# Fitting a minibinder to a helical surface of a TPR domain protein

How do you cover a strip of leucine, isoleucine and phenylalanine while accommodating the charged side chains at its edges? That is the problem posed by our target, the ancillary SecYEG translocon subunit/cell division coordinator CpoB TPR domain-containing protein from unclassified Deltaproteobacteria.

The target: MTRAALQLLIALASLGFMSGCYEGPAPALLSDQTTEAAMAMAQSYHTQADIAVENNDLQSAANAMTELIEALERTSKRQDEVADLVMDASGRLSRILSEEGKLDEALEAVESGLERGGERSKTSLFAGYLWQSRGDILRQQGDDRGAVESHRAAIVIFKRLLDQKPSQKP

The starting 65-residue minibinder: SRQEIIDIAREGAADPDPEKGQALIVQAFREYKAAGGDDPDLLRELVSALALYLHNREMRRRARR

Every structure and change in binding here is computed, and none is measured.

The binder lays its third helix along this strip, with some help from its second. Each trial mutates the current lead, the best design so far. All residues named with numbers above 100 belong to the target, and the rest to the binder.

## Trial 1: glutamine 22 to glutamate, leucine 43 to phenylalanine, arginine 57 to tyrosine

The binder's Gln22 rests on the target's Leu162, Leu43 meets Val148 and His151, and Arg57 hydrogen-bonds to the Leu161 backbone. Predicted affinity falls sharply. No reliable pose emerges, so contacts cannot tell us which mutation is responsible.

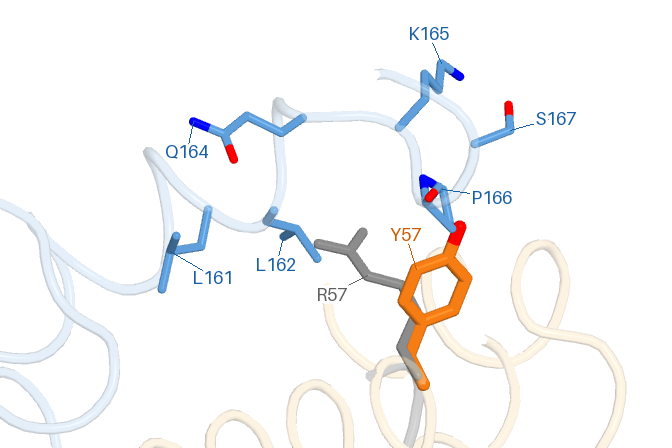
Arginine 57 to tyrosine, overlaid on the earlier pose near Leu161, with the old side chain gray, the new orange and target residues blue. Here and below, any dashes link polar atoms that lie close in one sampled model; the text goes by what most predictions agree on, which may be fewer bonds.

## Trial 2: alanine 51 to glycine

Ala51 sits against the rings of Tyr129 and Phe158. Predicted affinity is essentially unchanged, and we keep alanine. Glycine only grazes those rings, Leu125 and Gln132, suggesting that the methyl group contributes little.

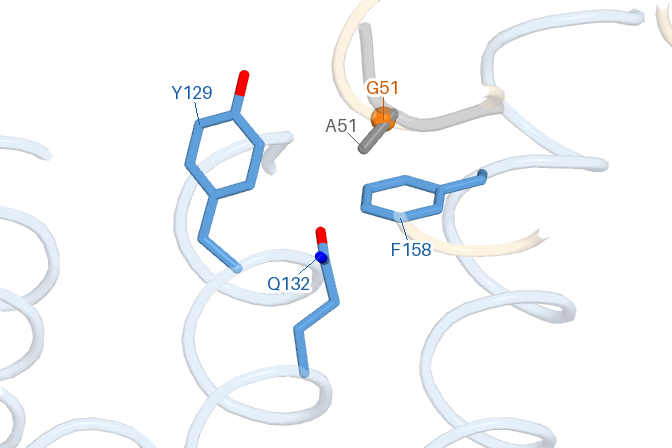
Alanine 51 to glycine, beside Tyr129, Gln132 and Phe158.

## Trial 3: leucine 50 to lysine, arginine 57 to valine, arginine 65 to serine

Leu50 covers Phe158 and Leu162, Arg57 bonds to the Leu161 backbone, and Arg65 has no lasting partner. This variant is expected to be a much weaker binder. It cannot be placed confidently, though putting a charge on a hydrophobic patch is one plausible cost.

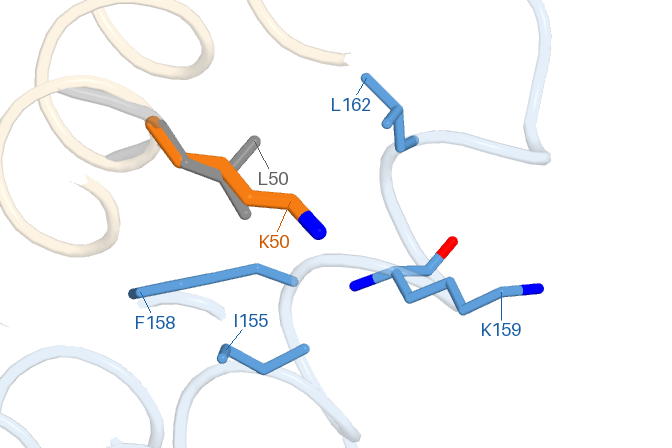
Leucine 50 to lysine, overlaid on the earlier pose near Phe158 and Leu162.

## Trial 4: glutamine 22 to lysine

Gln22, on the second helix, touches Leu162. Predicted affinity rises, and this becomes the current lead. The pose shifts, and Lys22 keeps the contact while adding a hydrogen bond to the Leu162 backbone. Lysine's longer reach probably helps it find that carbonyl.

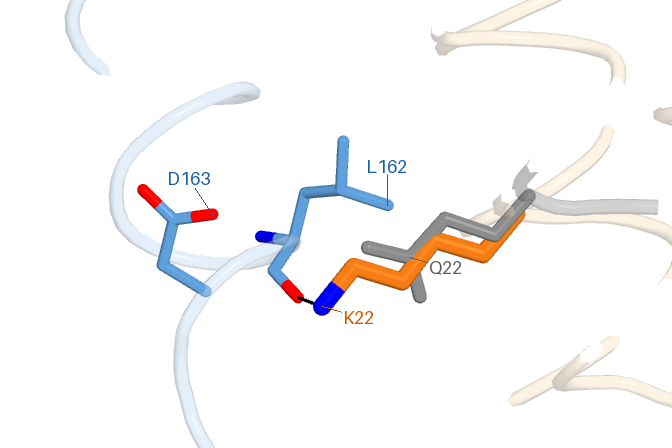
Glutamine 22 to lysine, beside Leu162 and Asp163.

## Trial 5: phenylalanine 29 to tyrosine, leucine 43 to tyrosine, leucine 54 to isoleucine

Phe29 lies against Ile155, Leu43 now meets His151 and Ile155, and Leu54 nestles among Leu125, Phe158 and Leu161. Predicted affinity decreases greatly, with no dependable pose. Added hydroxyls and altered shapes may spoil the hydrophobic fit.

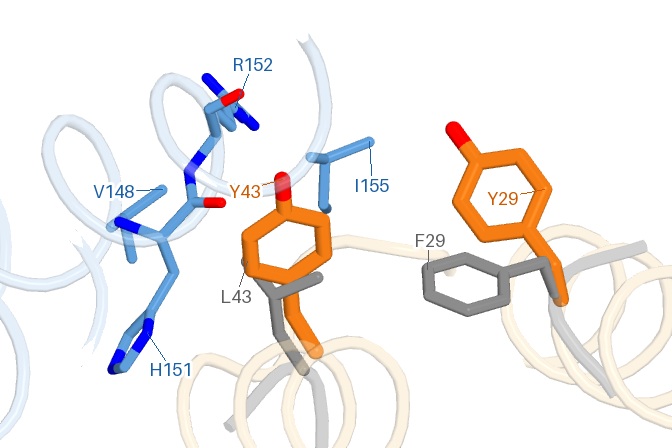
Leucine 43 and phenylalanine 29 to tyrosine, overlaid on the earlier pose near His151 and Ile155.

## Trial 6: lysine 22 to leucine, proline 40 to isoleucine, leucine 43 to histidine

Lys22 bonds to the Leu162 backbone, Pro40 touches Val148, and Leu43 contacts His151 and Ile155. The prediction is a far weaker binder, whose placement is uncertain. Leucine cannot make lysine's hydrogen bond, and histidine makes position 43 more polar; either might matter.

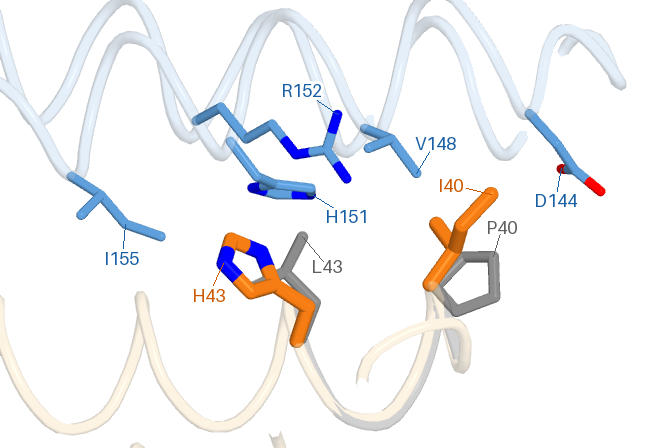
Leucine 43 to histidine and proline 40 to isoleucine, overlaid on the earlier pose near Val148 and His151.

## Trial 7: lysine 22 to proline, phenylalanine 29 to tyrosine, arginine 65 to glycine

Lys22 holds Leu162, Phe29 meets Ile155, and Arg65 remains unengaged. Predicted affinity falls steeply. In a shifted pose, Tyr29 still reaches Ile155 and Gly65 stays free, but Pro22 hardly meets Leu162. Proline loses the hydrogen bond and may distort the helix, though its effect is not isolated.

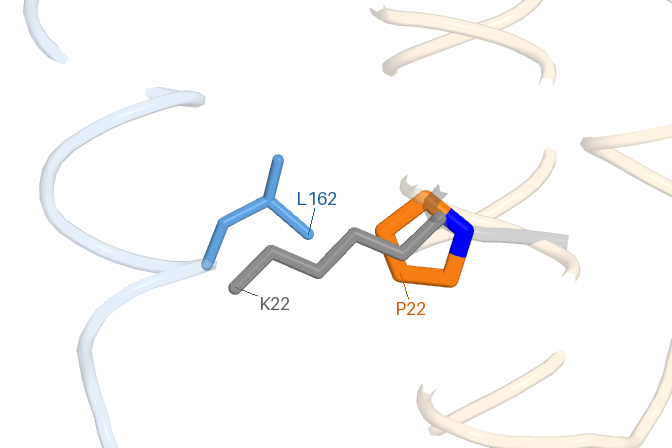
Lysine 22 to proline beside Leu162, with the old binder overlaid on the new pose.

## Trial 8: tyrosine 53 to isoleucine

Tyr53 leans on Leu162. With this mutation, predicted affinity decreases. Ile53 scarcely reaches Leu162, and Leu50 loses that contact too. Gains elsewhere, including a salt bridge from Lys22 to Asp163, apparently cannot repay uncovering this leucine.

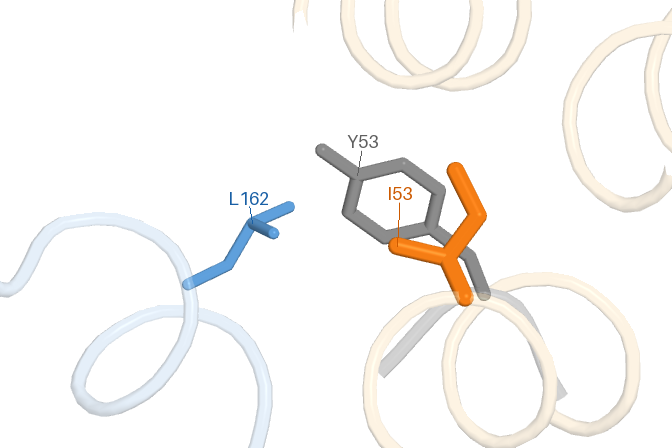
Tyrosine 53 to isoleucine beside Leu162, with the old binder overlaid on the new pose.

## Trial 9: valine 26 to leucine, leucine 54 to isoleucine, arginine 64 to proline

Val26 brushes Leu162, Leu54 contacts Leu125, Phe158 and Leu161, and Arg64 has no regular partner. A weaker binder is predicted. Positions 26 and 64 gain nothing, Ile54 loses Leu125, and Pro40 leaves Val148. Isoleucine's branching may fit less well, or proline may fray the helix end.

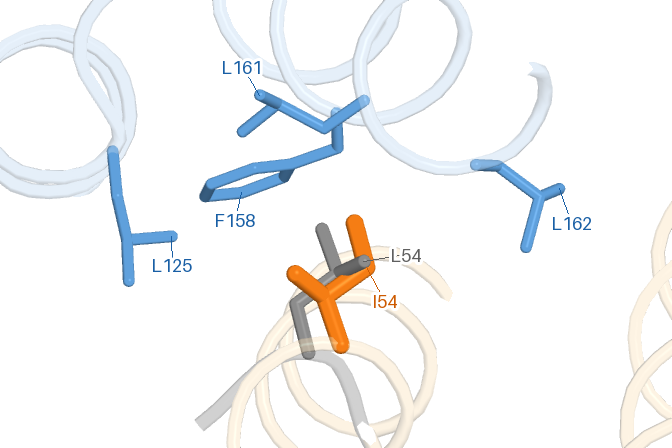
Leucine 54 to isoleucine, among Leu125, Phe158, Leu161 and Leu162.

## Trial 10: arginine 44 to asparagine, histidine 55 to arginine, arginine 65 to leucine

Arg44 forms a salt bridge with Asp136 and touches His151, His55 grazes Tyr129, and Arg65 is free. Predicted affinity falls a long way. The binder shifts, Asn44 retains only His151, and Val47 loses it. Arg55 skims Leu125 and Tyr129, while Leu65 finds nothing. The altered seating may matter more than any single contact.

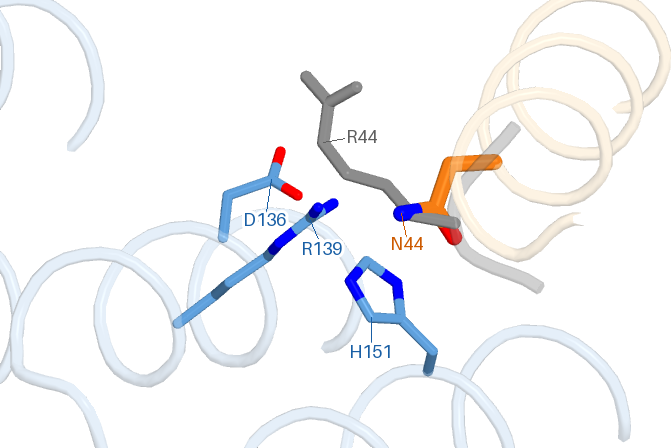
Arginine 44 to asparagine, near Asp136, Arg139 and His151.

## Trial 11: aspartate 41 to tryptophan, serine 48 to threonine, arginine 65 to asparagine

Asp41 pairs with Arg139, Ser48 hydrogen-bonds to Gln132, and Arg65 lacks a partner. Here predicted affinity decreases. Thr48 preserves the bond and Asn65 stays free, but Trp41 only brushes Arg139, which now has Arg44 close by. Trading a salt bridge for repulsion is a likely contributor.

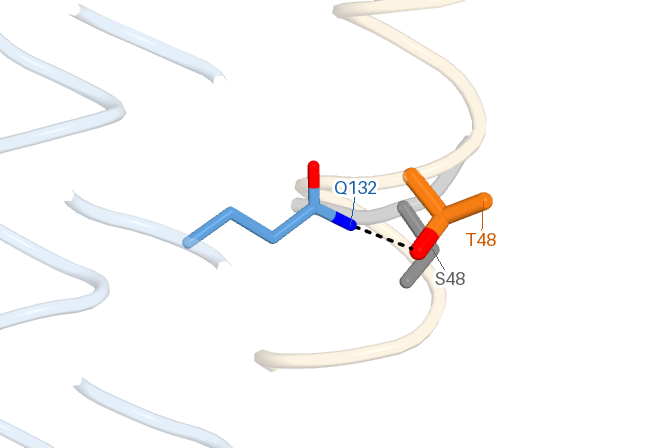
Serine 48 to threonine, beside Gln132.

## Trial 12: arginine 44 to glycine, valine 47 to alanine, leucine 50 to glutamate

Arg44 engages Asp136 and His151; Val47 sits among Gln132, His151, Ile155 and Phe158; Leu50 covers Phe158 and Leu162. We see a large fall in predicted affinity and no trustworthy pose. Shrinking one central hydrophobic residue and charging another could undermine the core.

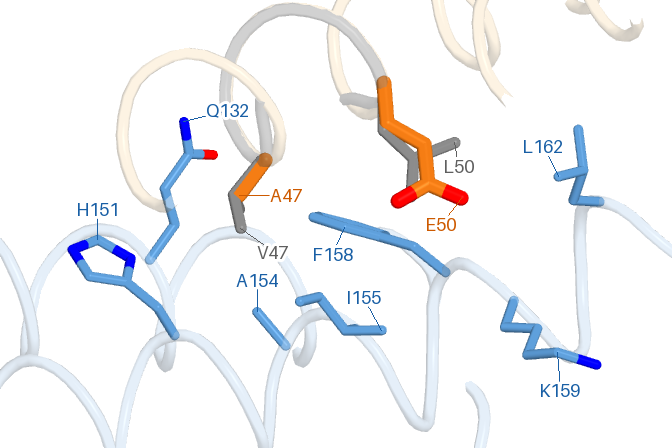
Valine 47 to alanine and leucine 50 to glutamate, overlaid on the earlier pose near Ile155, Phe158 and Leu162.

## Trial 13: aspartate 41 to glutamate, arginine 44 to glycine, arginine 61 to alanine

Asp41 pairs with Arg139, Arg44 pairs with Asp136, and Arg61 skims Ser167. Predicted affinity increases, so all three mutations join Lys22 in the current lead.

Glu41 keeps the Arg139 salt bridge, Gly44 gives up Asp136, and Ala61 settles against Pro166. Elsewhere, Pro40 gains Asp144, Leu43 regains Val148, and Arg57 bonds to the Leu162 backbone. Removing two bulky arginines may let the helix seat better, but no mutation can take the credit alone.

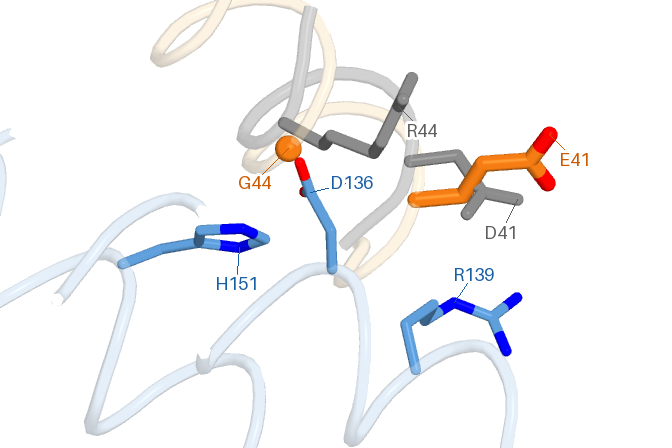
Aspartate 41 to glutamate and arginine 44 to glycine, near Asp136, Arg139 and His151.

## Trial 14: serine 48 to alanine

In the current lead, Ser48 makes only glancing contact with Gln132. The variant is expected to be a weaker binder. Alanine touches Gln132 just as lightly, so the contacts leave this unexplained.

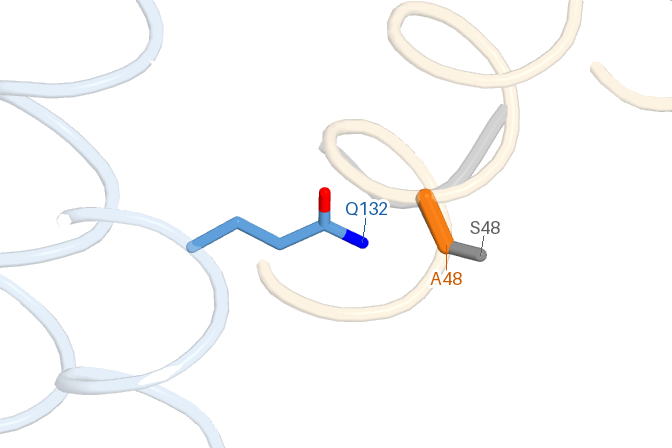
Serine 48 to alanine, beside Gln132.

## Trial 15: glutamate 58 to proline

Glu58 hydrogen-bonds to both the backbone and side chain of Ser167. Predicted affinity falls. Pro58 merely grazes Pro166, and the pose shifts. Lys22 regains its Leu162 backbone bond, but Arg57 loses its own, Ala61 leaves Pro166, and Arg65 loses a bond to Ser167. Proline probably disturbs the helix where it holds this target loop.

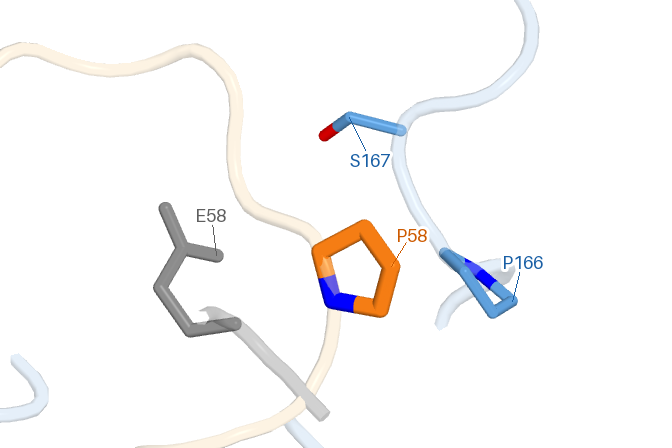
Glutamate 58 to proline, beside Pro166 and Ser167.

## Trial 16: lysine 22 to tyrosine

Lys22 now rests on Leu162 and forms a salt bridge with Asp163. The decrease in predicted affinity is large. Tyr22 still contacts Leu162, as does Arg57 in the shifted pose, but the salt bridge is gone and Arg65 releases Ser167. Packing alone seems a poor substitute for lysine's charged tip.

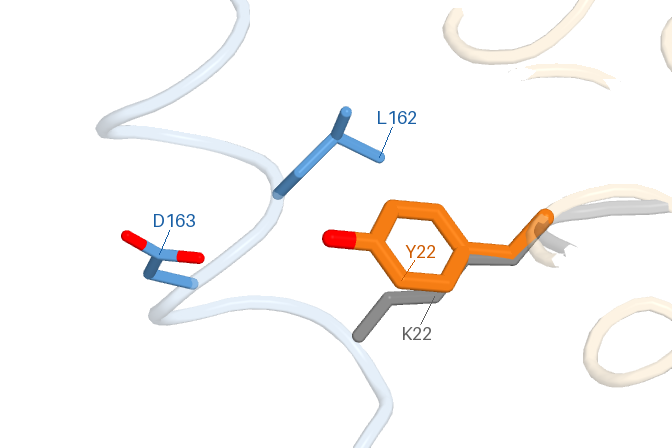
Lysine 22 to tyrosine near Leu162 and Asp163, with the old binder overlaid on the new pose.

## Trial 17: leucine 54 to glycine

Leu54 fills the space among Leu125, Phe158, Leu161 and Leu162. Predicted affinity falls markedly. Gly54 only brushes Leu162, and the binder moves, gaining some contacts but parting Lys22 from Leu162 and breaking the Glu41 salt bridge. Glycine likely leaves a cavity and loosens the helix.

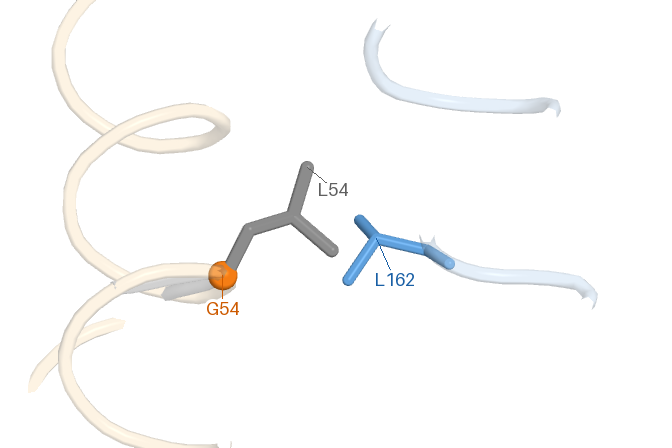
Leucine 54 to glycine near Leu162, with the old binder overlaid on the new pose.

## What this target wants

The best design comes from trial 13 and is expected to be a much stronger binder than the start, with a confidently modelled interface. It carries glutamine 22 to lysine, aspartate 41 to glutamate, arginine 44 to glycine and arginine 61 to alanine.

Its sequence: SRQEIIDIAREGAADPDPEKGKALIVQAFREYKAAGGDDPELLGELVSALALYLHNREMRARARR

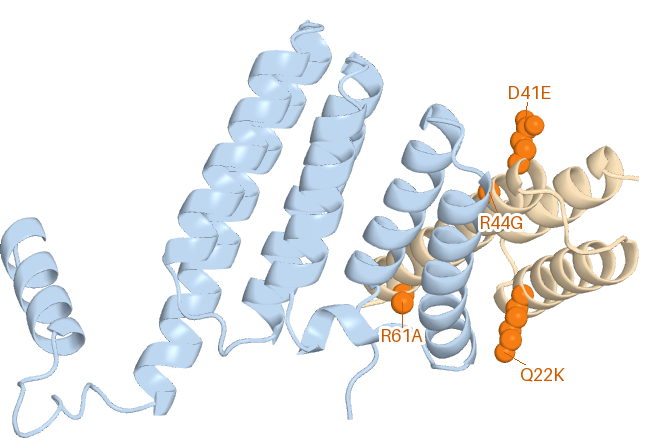
The final complex, with the target pale blue, the binder pale orange and side chains that differ from the start as orange spheres.

The predictions favor a hydrophobic core of binder residues Phe29, Leu43, Val47, Leu50, Tyr53 and Leu54 over the target's strip from Val148 to Leu162. Single mutations support the aromatic ring at 53 and the leucine at 54, while position 51 accepts alanine or glycine.

At the edges, they favor lysine at 22 for Leu162 and Asp163, serine at 48, and glutamate at 58 for Ser167. Less direct evidence supports an acid at 41 facing Arg139, arginine at 57 for the target's backbone carbonyls, and small residues at 44 and 61.

They argue against proline at 58, tyrosine at 22 and emptying position 54. Charges at 50 and aromatic rings at 43 also look unfavorable, although these appear only alongside other mutations.